Biochemist: A leucine sits among charged residues on a helix of our target, caffeine dehydrogenase subunit gamma, and a nanobody is modelled against that surface.

The target sequence is: MTEISIKINGEEIATDVESRLSLADFIRDHRRLTGTHLGCEHGVCGACTVLMDGEPVRSCITLAGVSNGSEITTIEGFDDDEPMSQLRQAFHENHALQCGYCTPGMLVAARDIVTRLPDAEEDRVRLELAGNLCRCTGYVGIVKAILSVLEKRRT

The starting nanobody is: QVQLQESGGGLVQAGSSLRLACAATGSDVSGYVLGWYRQAPGKQRGMVAIIAANGMPDYADSVKGRFTISRDNAKNTVYLQMNSLKPEDTATYYCHALDARRPYSLRPRPEYWGQGTQVTVSS

Folding the sequences together gives this model.
Amino acid sequence: MTEISIKINGEEIATDVESRLSLADFIRDHRRLTGTHLGCEHGVCGACTVLMDGEPVRSCITLAGVSNGSEITTIEGFDDDEPMSQLRQAFHENHALQCGYCTPGMLVAARDIVTRLPDAEEDRVRLELAGNLCRCTGYVGIVKAILSVLEKRRT
Amino acid sequence: QVQLQESGGGLVQAGSSLRLACAATGSDVSGYVLGWYRQAPGKQRGMVAIIAANGMPDYADSVKGRFTISRDNAKNTVYLQMNSLKPEDTATYYCHALDARRPYSLRPRPEYWGQGTQVTVSS
């Protein structure tokens, strides 16, 4: 058992966790935040993507015990977030919301792209998204949505 | 750190085939997005093909149907099979690797380039 203190979506949490407990399992099972989805559990598909200290991480291969002192933001924590609001609207307009399974991780990855890479062009967006695997929805709509938000944010 | 070494470039006639290989050393790249980019003199470096960790490829429109990207994770190597080569394919070809997995917070995601291999296609 490891004692941790972490902040999730603005809430401070101090508890003991088993040493092999993943951050994804902690988020879903201990905190009941089920918007974070599990897919491959090997860090390959990206369905489990959350923010840790403002950076996207694969929560299924991150240990809860090593997340001590970190700030975690899950999809549920973006209610008043302007980039995420733009992205949710753009995903809707470009038909990027066909299957809900990969959408939360994809939205977190998309937010990282538009905030970290404001000058990104299509080839870079496609490269960044290649780490988030989704076969329910074609990437054409997702790429279009991200490019439209990048364009709006540059003006 | 990852080191990328391209091989397989050369001078060939239009309509010929070449196979490029890029061997990675220093770390296992099985979780990386791997790719090939090219740069002709006076032009910007552009994507040719990328391949996700699960083997899913994506291609530039100019090479679809002629080029095939593949990866062999056991050999830590990515390949580009180039068929029906055209003079327009003449460029320096660069191997690229991007770590798409980040189990810990790293800034930015590590990415690496090879030194390039020349492909020249004569008419």

Structural biologist: That is the target's Leu127. Numbering runs sequentially along each chain, with no antibody scheme. All the structures and binding outcomes here are computational estimates, and none has been measured.

Biochemist: In the binder's CDR3 loop, Ala100 makes a backbone hydrogen bond to target Arg58. Does Ala100Val favour or disfavour binding?

Structural biologist: It favours predicted binding and is carried forward. Valine keeps the hydrogen bond and rests against target Gly131, probably filling space beside a residue with no side chain. Binder Tyr104 also gains contacts with target Pro56 and Asp112.

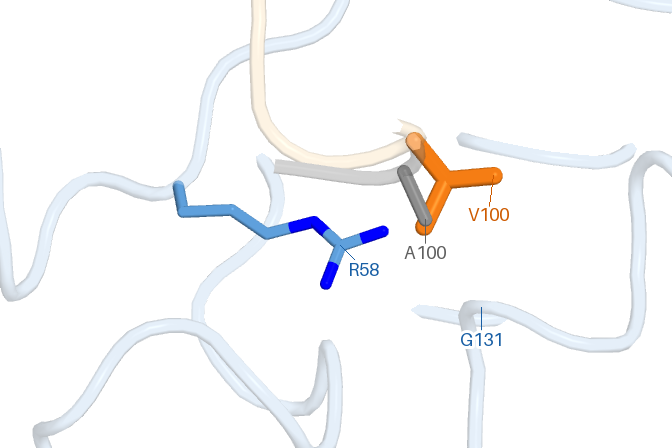
Ala100Val, with the old side chain gray, the new one orange, and target Arg58 and Gly131 blue. These views use one predicted model apiece and draw its polar contacts as dashes; the text counts only contacts that most of the models share.

Biochemist: Binder Arg101 lies against target Gly43, Arg58 and Ile61. Should the Arg101Ser mutant bind worse than the best design so far?

Structural biologist: Yes, it is predicted to bind worse, so arginine stays. Serine only grazes Ile61 and seems too short to cover this patch. Binder Tyr104 also loses target Asp112 and Arg116.

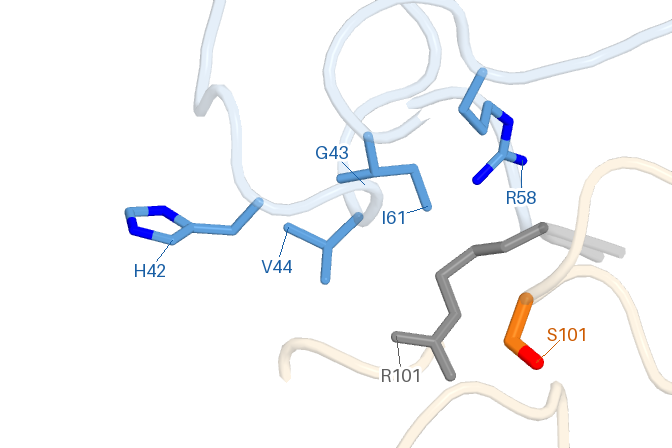
Arg101Ser beside target Gly43, Arg58 and Ile61.

Biochemist: Binder Ser105 hydrogen-bonds to target Glu55, while Leu106 has no lasting contact. In which direction do Ser105Pro and Leu106Arg together push binding?

Structural biologist: Upward in the predictions, and both are kept. Proline nestles against target Met52 and Glu55, while arginine just brushes Glu55. Binder Arg102 gains a salt bridge to Glu55 and a backbone hydrogen bond with target Arg58, though binder Tyr104 sheds contacts. Proline may stiffen the loop usefully, but neither mutation can take sole credit.

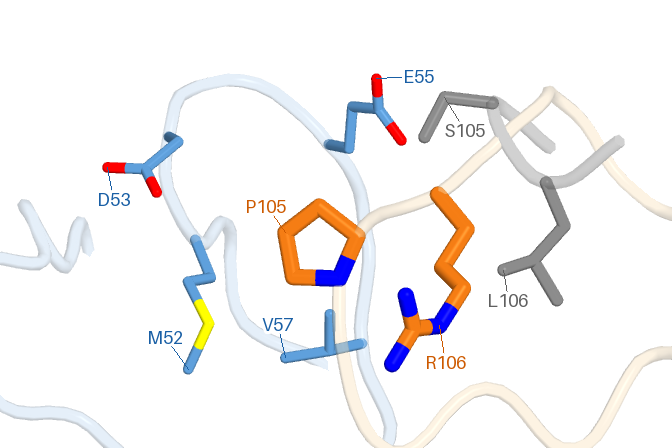
Ser105Pro and Leu106Arg near target Met52, Asp53 and Glu55, with the old binder laid onto the new pose.

Biochemist: Binder Arg109 forms a salt bridge with target Glu128 but lies near the positive Arg116. Is Arg109Pro favourable or unfavourable?

Structural biologist: Strongly unfavourable for predicted binding, so it is dropped. The mutant has no reliable placement on the target, leaving no contacts to interpret. Losing the salt bridge or constraining the backbone could be responsible.

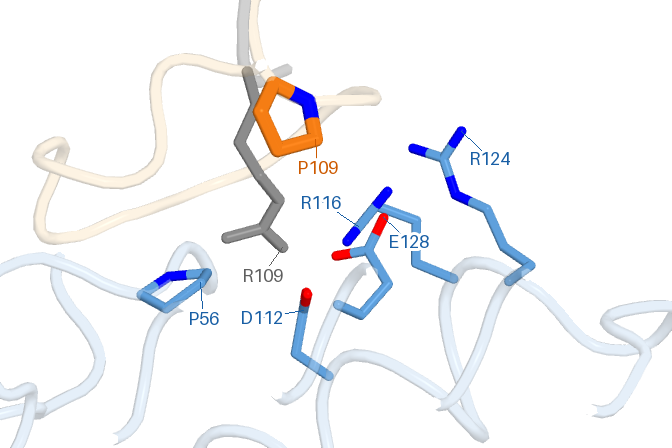
Arg109Pro laid onto the earlier design's pose, near target Arg116, Arg124 and Glu128.

Biochemist: Asp58, in the binder's CDR2, touches target Arg126 and pairs with its charge. Would Asp58Leu bind worse than the best design so far?

Structural biologist: Yes, computed binding is weaker, and aspartate remains. Leucine meets target Tyr139 instead, a hydrophobic contact that apparently cannot replace the salt bridge.

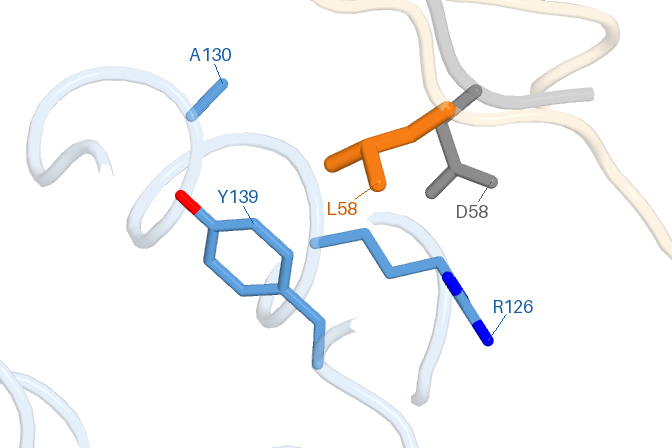
Asp58Leu with target Arg126, Ala130 and Tyr139.

Biochemist: Binder Arg101 now touches target Gly43 and Val44. Binder Tyr104 contacts target Thr62 and Val66 and hydrogen-bonds to the Leu63 backbone. Which way do Arg101Pro and Tyr104Phe move binding?

Structural biologist: Downward, as modelled, so neither is kept. Proline lies against target Pro56, Val57 and Arg58, phenylalanine retains only Val66, and binder Val100 leaves target Gly131. The missing tyrosine hydroxyl or arginine's lost reach could each contribute.

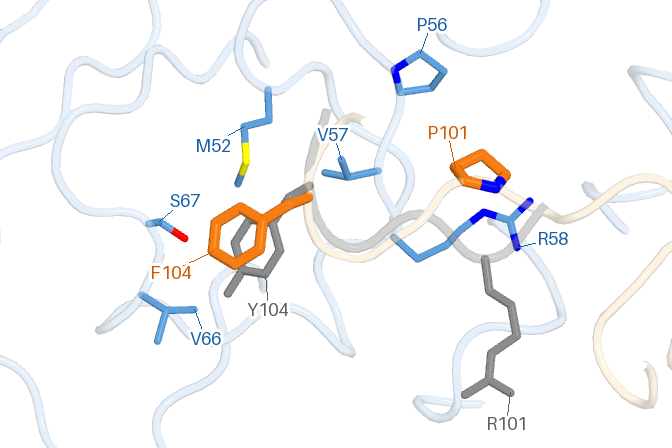
Arg101Pro and Tyr104Phe near target Pro56, Val57, Arg58 and Val66, with the old binder laid onto the new pose.

Biochemist: Binder Arg102 has its salt bridge to target Glu55 and its backbone bond with Arg58. Does Arg102Lys help or hinder binding?

Structural biologist: It is predicted to help, and joins the best design so far. Lysine preserves both interactions, so its own contacts don't explain the gain. However, binder Arg106 now forms a salt bridge with target Asp53, perhaps because the slimmer lysine lets the loop settle differently.

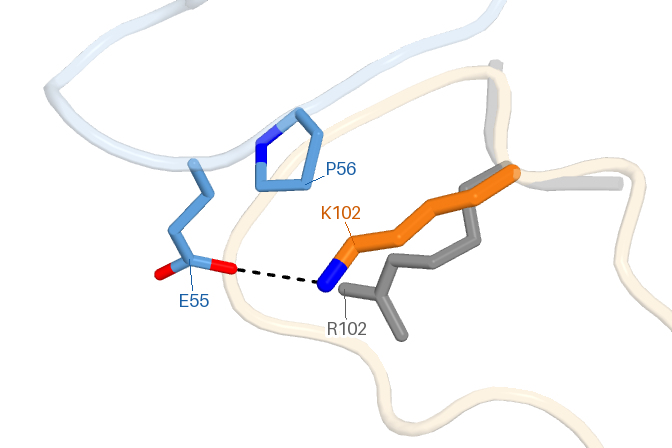
Arg102Lys beside target Glu55 and Pro56.

Biochemist: Binder Asn54 rests on target Leu133, and binder Lys102 holds Glu55 and Arg58. Should a mutant with Asn54Ala and Lys102Ser bind worse?

Structural biologist: Yes, far worse by prediction, and it is set aside. Alanine hardly reaches Leu133, while serine loses lysine's interactions and only skims target Val57. Binder Tyr104 also loses target Thr62, Leu63 and Val66. A loosened CDR3 is plausible, although the two mutations' effects cannot be separated.

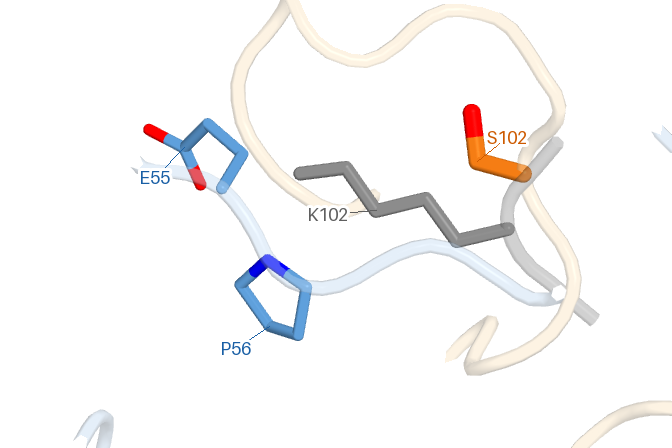
Lys102Ser beside target Glu55 and Pro56.

Biochemist: Leu98, in the binder's CDR3, sits against target Leu127. In which direction does Leu98Thr push binding?

Structural biologist: Predicted binding goes down, so leucine stays. The shorter, more polar threonine scarcely meets Leu127, suggesting that hydrophobic reach matters here. Binder Arg106 also loses its bridge to target Asp53.

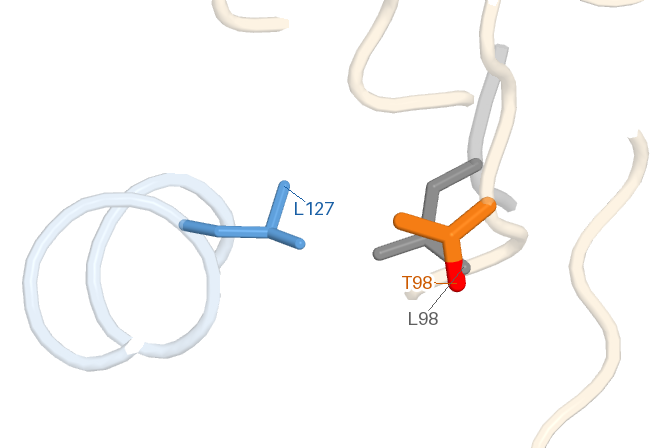
Leu98Thr next to target Leu127.

Biochemist: Val33, in the binder's CDR1, touches target Ala130. Does Val33Pro, combined with Leu98Ser at the Leu127 contact, favour or disfavour binding?

Structural biologist: The pair heavily disfavours modelled binding and is discarded. Proline still touches Ala130, but serine has no stable partner, and the bridge to target Asp53 disappears again. Uncovering Leu127 probably hurts, and proline may add a backbone penalty.

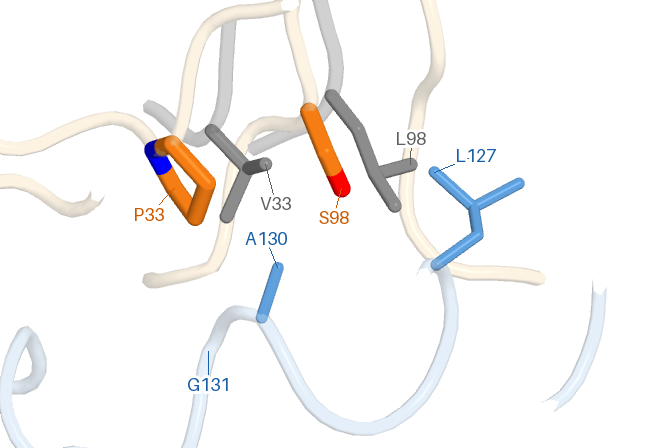
Val33Pro and Leu98Ser with target Leu127, Ala130 and Gly131.

Biochemist: With binder Val33 on target Ala130 and binder Asn54 on target Leu133, would Val33Phe plus Asn54Tyr bind worse than the best design so far?

Structural biologist: Yes, it is expected to bind much worse, and neither mutation is retained. No dependable pose emerges. The aromatic rings may be too bulky, but there are no contacts to confirm that or single out either one.

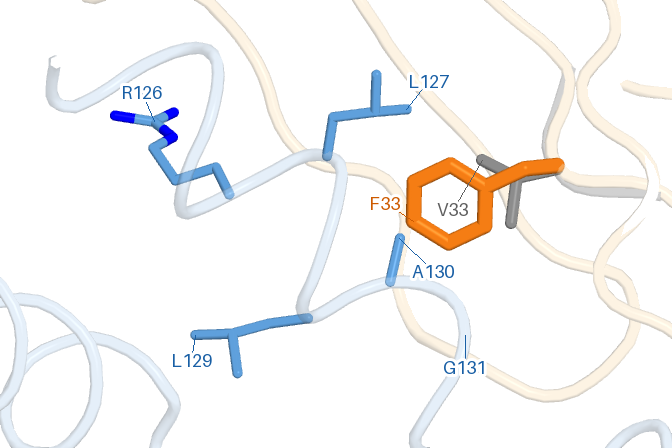
Val33Phe laid onto the earlier design's pose, near target Leu127, Ala130 and Gly131.

Biochemist: Back at binder Leu98 and its contact with target Leu127, where does Leu98Tyr take binding?

Structural biologist: Downward in the predictions, so leucine remains. Tyrosine still covers Leu127 and adds hydrogen bonds to target Arg124 and Glu128, yet binder Tyr104 loses target Thr62 and Leu63. Accommodating the ring may displace the rest of the loop, outweighing the local gains.

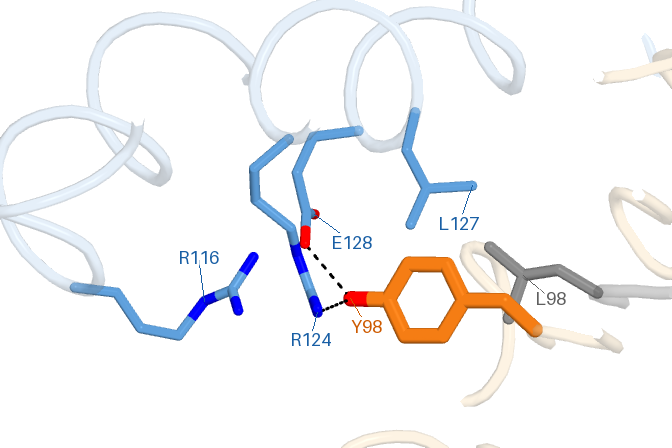
Leu98Tyr among target Arg124, Leu127 and Glu128.

Biochemist: Binder Arg106 has a salt bridge to target Asp53 and a backbone hydrogen bond to Glu55. Does Arg106Gln work for or against binding?

Structural biologist: Strongly against, as computed, so arginine is kept. Glutamine makes no persistent contact, despite some gains elsewhere in the binder. This acidic patch appears to need a long, positive side chain.

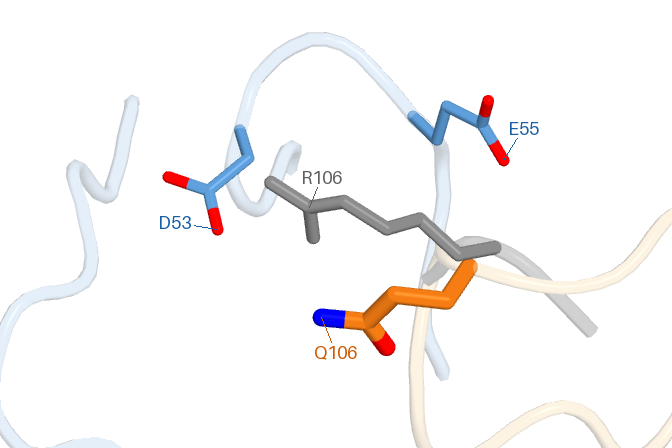
Arg106Gln beside target Asp53 and Glu55.

Biochemist: Binder Asp58 pairs with target Arg126, and binder Leu98 meets Leu127. Should Asp58Asn with Leu98Val weaken binding?

Structural biologist: Yes, predicted binding falls below the best design so far, which stands. Asparagine hydrogen-bonds to Arg126 and lies against it but lacks the charge, while valine barely reaches Leu127. Either loss could explain the decline.

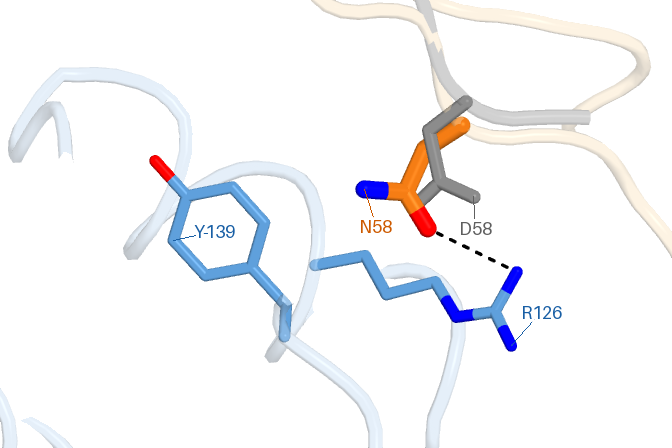
Asp58Asn with target Arg126 and Tyr139.

Biochemist: Binder Pro105 lies against target Met52 and Glu55. Which way does Pro105Leu push binding?

Structural biologist: Sharply downward in the model, so proline stays. Leucine touches Glu55 and makes a backbone hydrogen bond to it, but loses Met52. Binder Lys102 loses its bonds to target Glu55 and Arg58, suggesting that proline's rigid ring positions its neighbours.

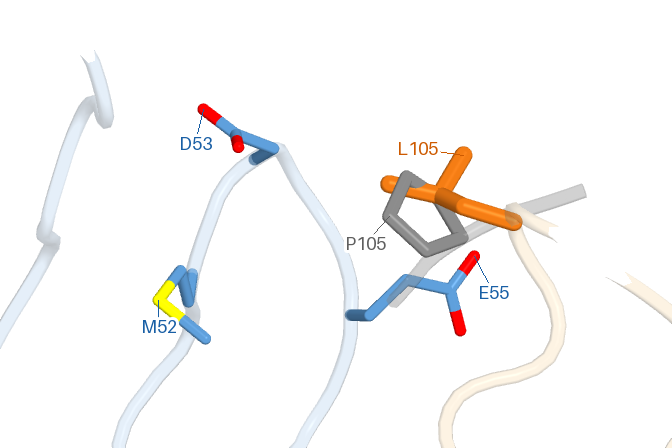
Pro105Leu near target Met52, Asp53 and Glu55, with the old binder laid onto the new pose.

Biochemist: Which design is best overall?

Structural biologist: The one carrying Ala100Val, Arg102Lys, Ser105Pro and Leu106Arg, all in CDR3. It has a confidently modelled interface and is predicted to bind far better than the starting nanobody.

Its sequence is: QVQLQESGGGLVQAGSSLRLACAATGSDVSGYVLGWYRQAPGKQRGMVAIIAANGMPDYADSVKGRFTISRDNAKNTVYLQMNSLKPEDTATYYCHALDVRKPYPRRPRPEYWGQGTQVTVSS

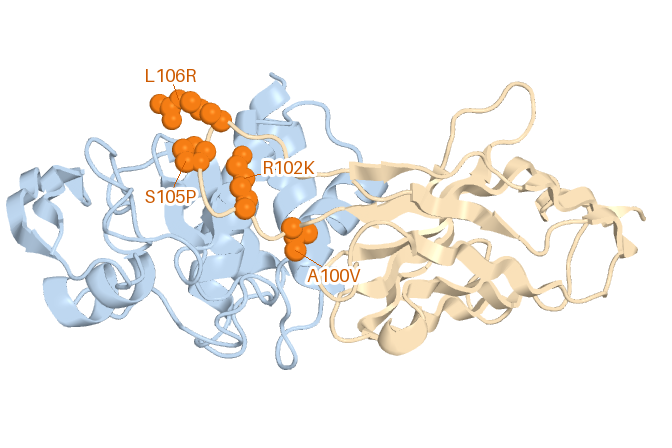
The final complex, with the target pale blue, the binder pale orange and side chains that differ from the start as orange spheres.

Biochemist: What does this target want from a binder?

Structural biologist: The predictions favour complementary charges: binder Lys102 and Arg106 facing target Glu55 and Asp53, and binder Asp58 facing target Arg126. Binder Arg109 opposite target Glu128 probably belongs with them, though its only comparison is proline.

They also favour closely fitted nonpolar side chains, with binder Leu98 on target Leu127, Val100 on Gly131, and a rigid Pro105 on Met52. A long Arg101 suits the target's Gly43 loop, and binder Tyr104 seems worth keeping for its bond to the Leu63 backbone, although no mutant isolates it.

They discourage removing those charges, shrinking Leu98 or making it tyrosine, swapping Pro105 for leucine, and placing aromatic rings at binder positions 33 and 54 together. In these models, a new local contact is a poor trade when the rest of CDR3 loses its hold.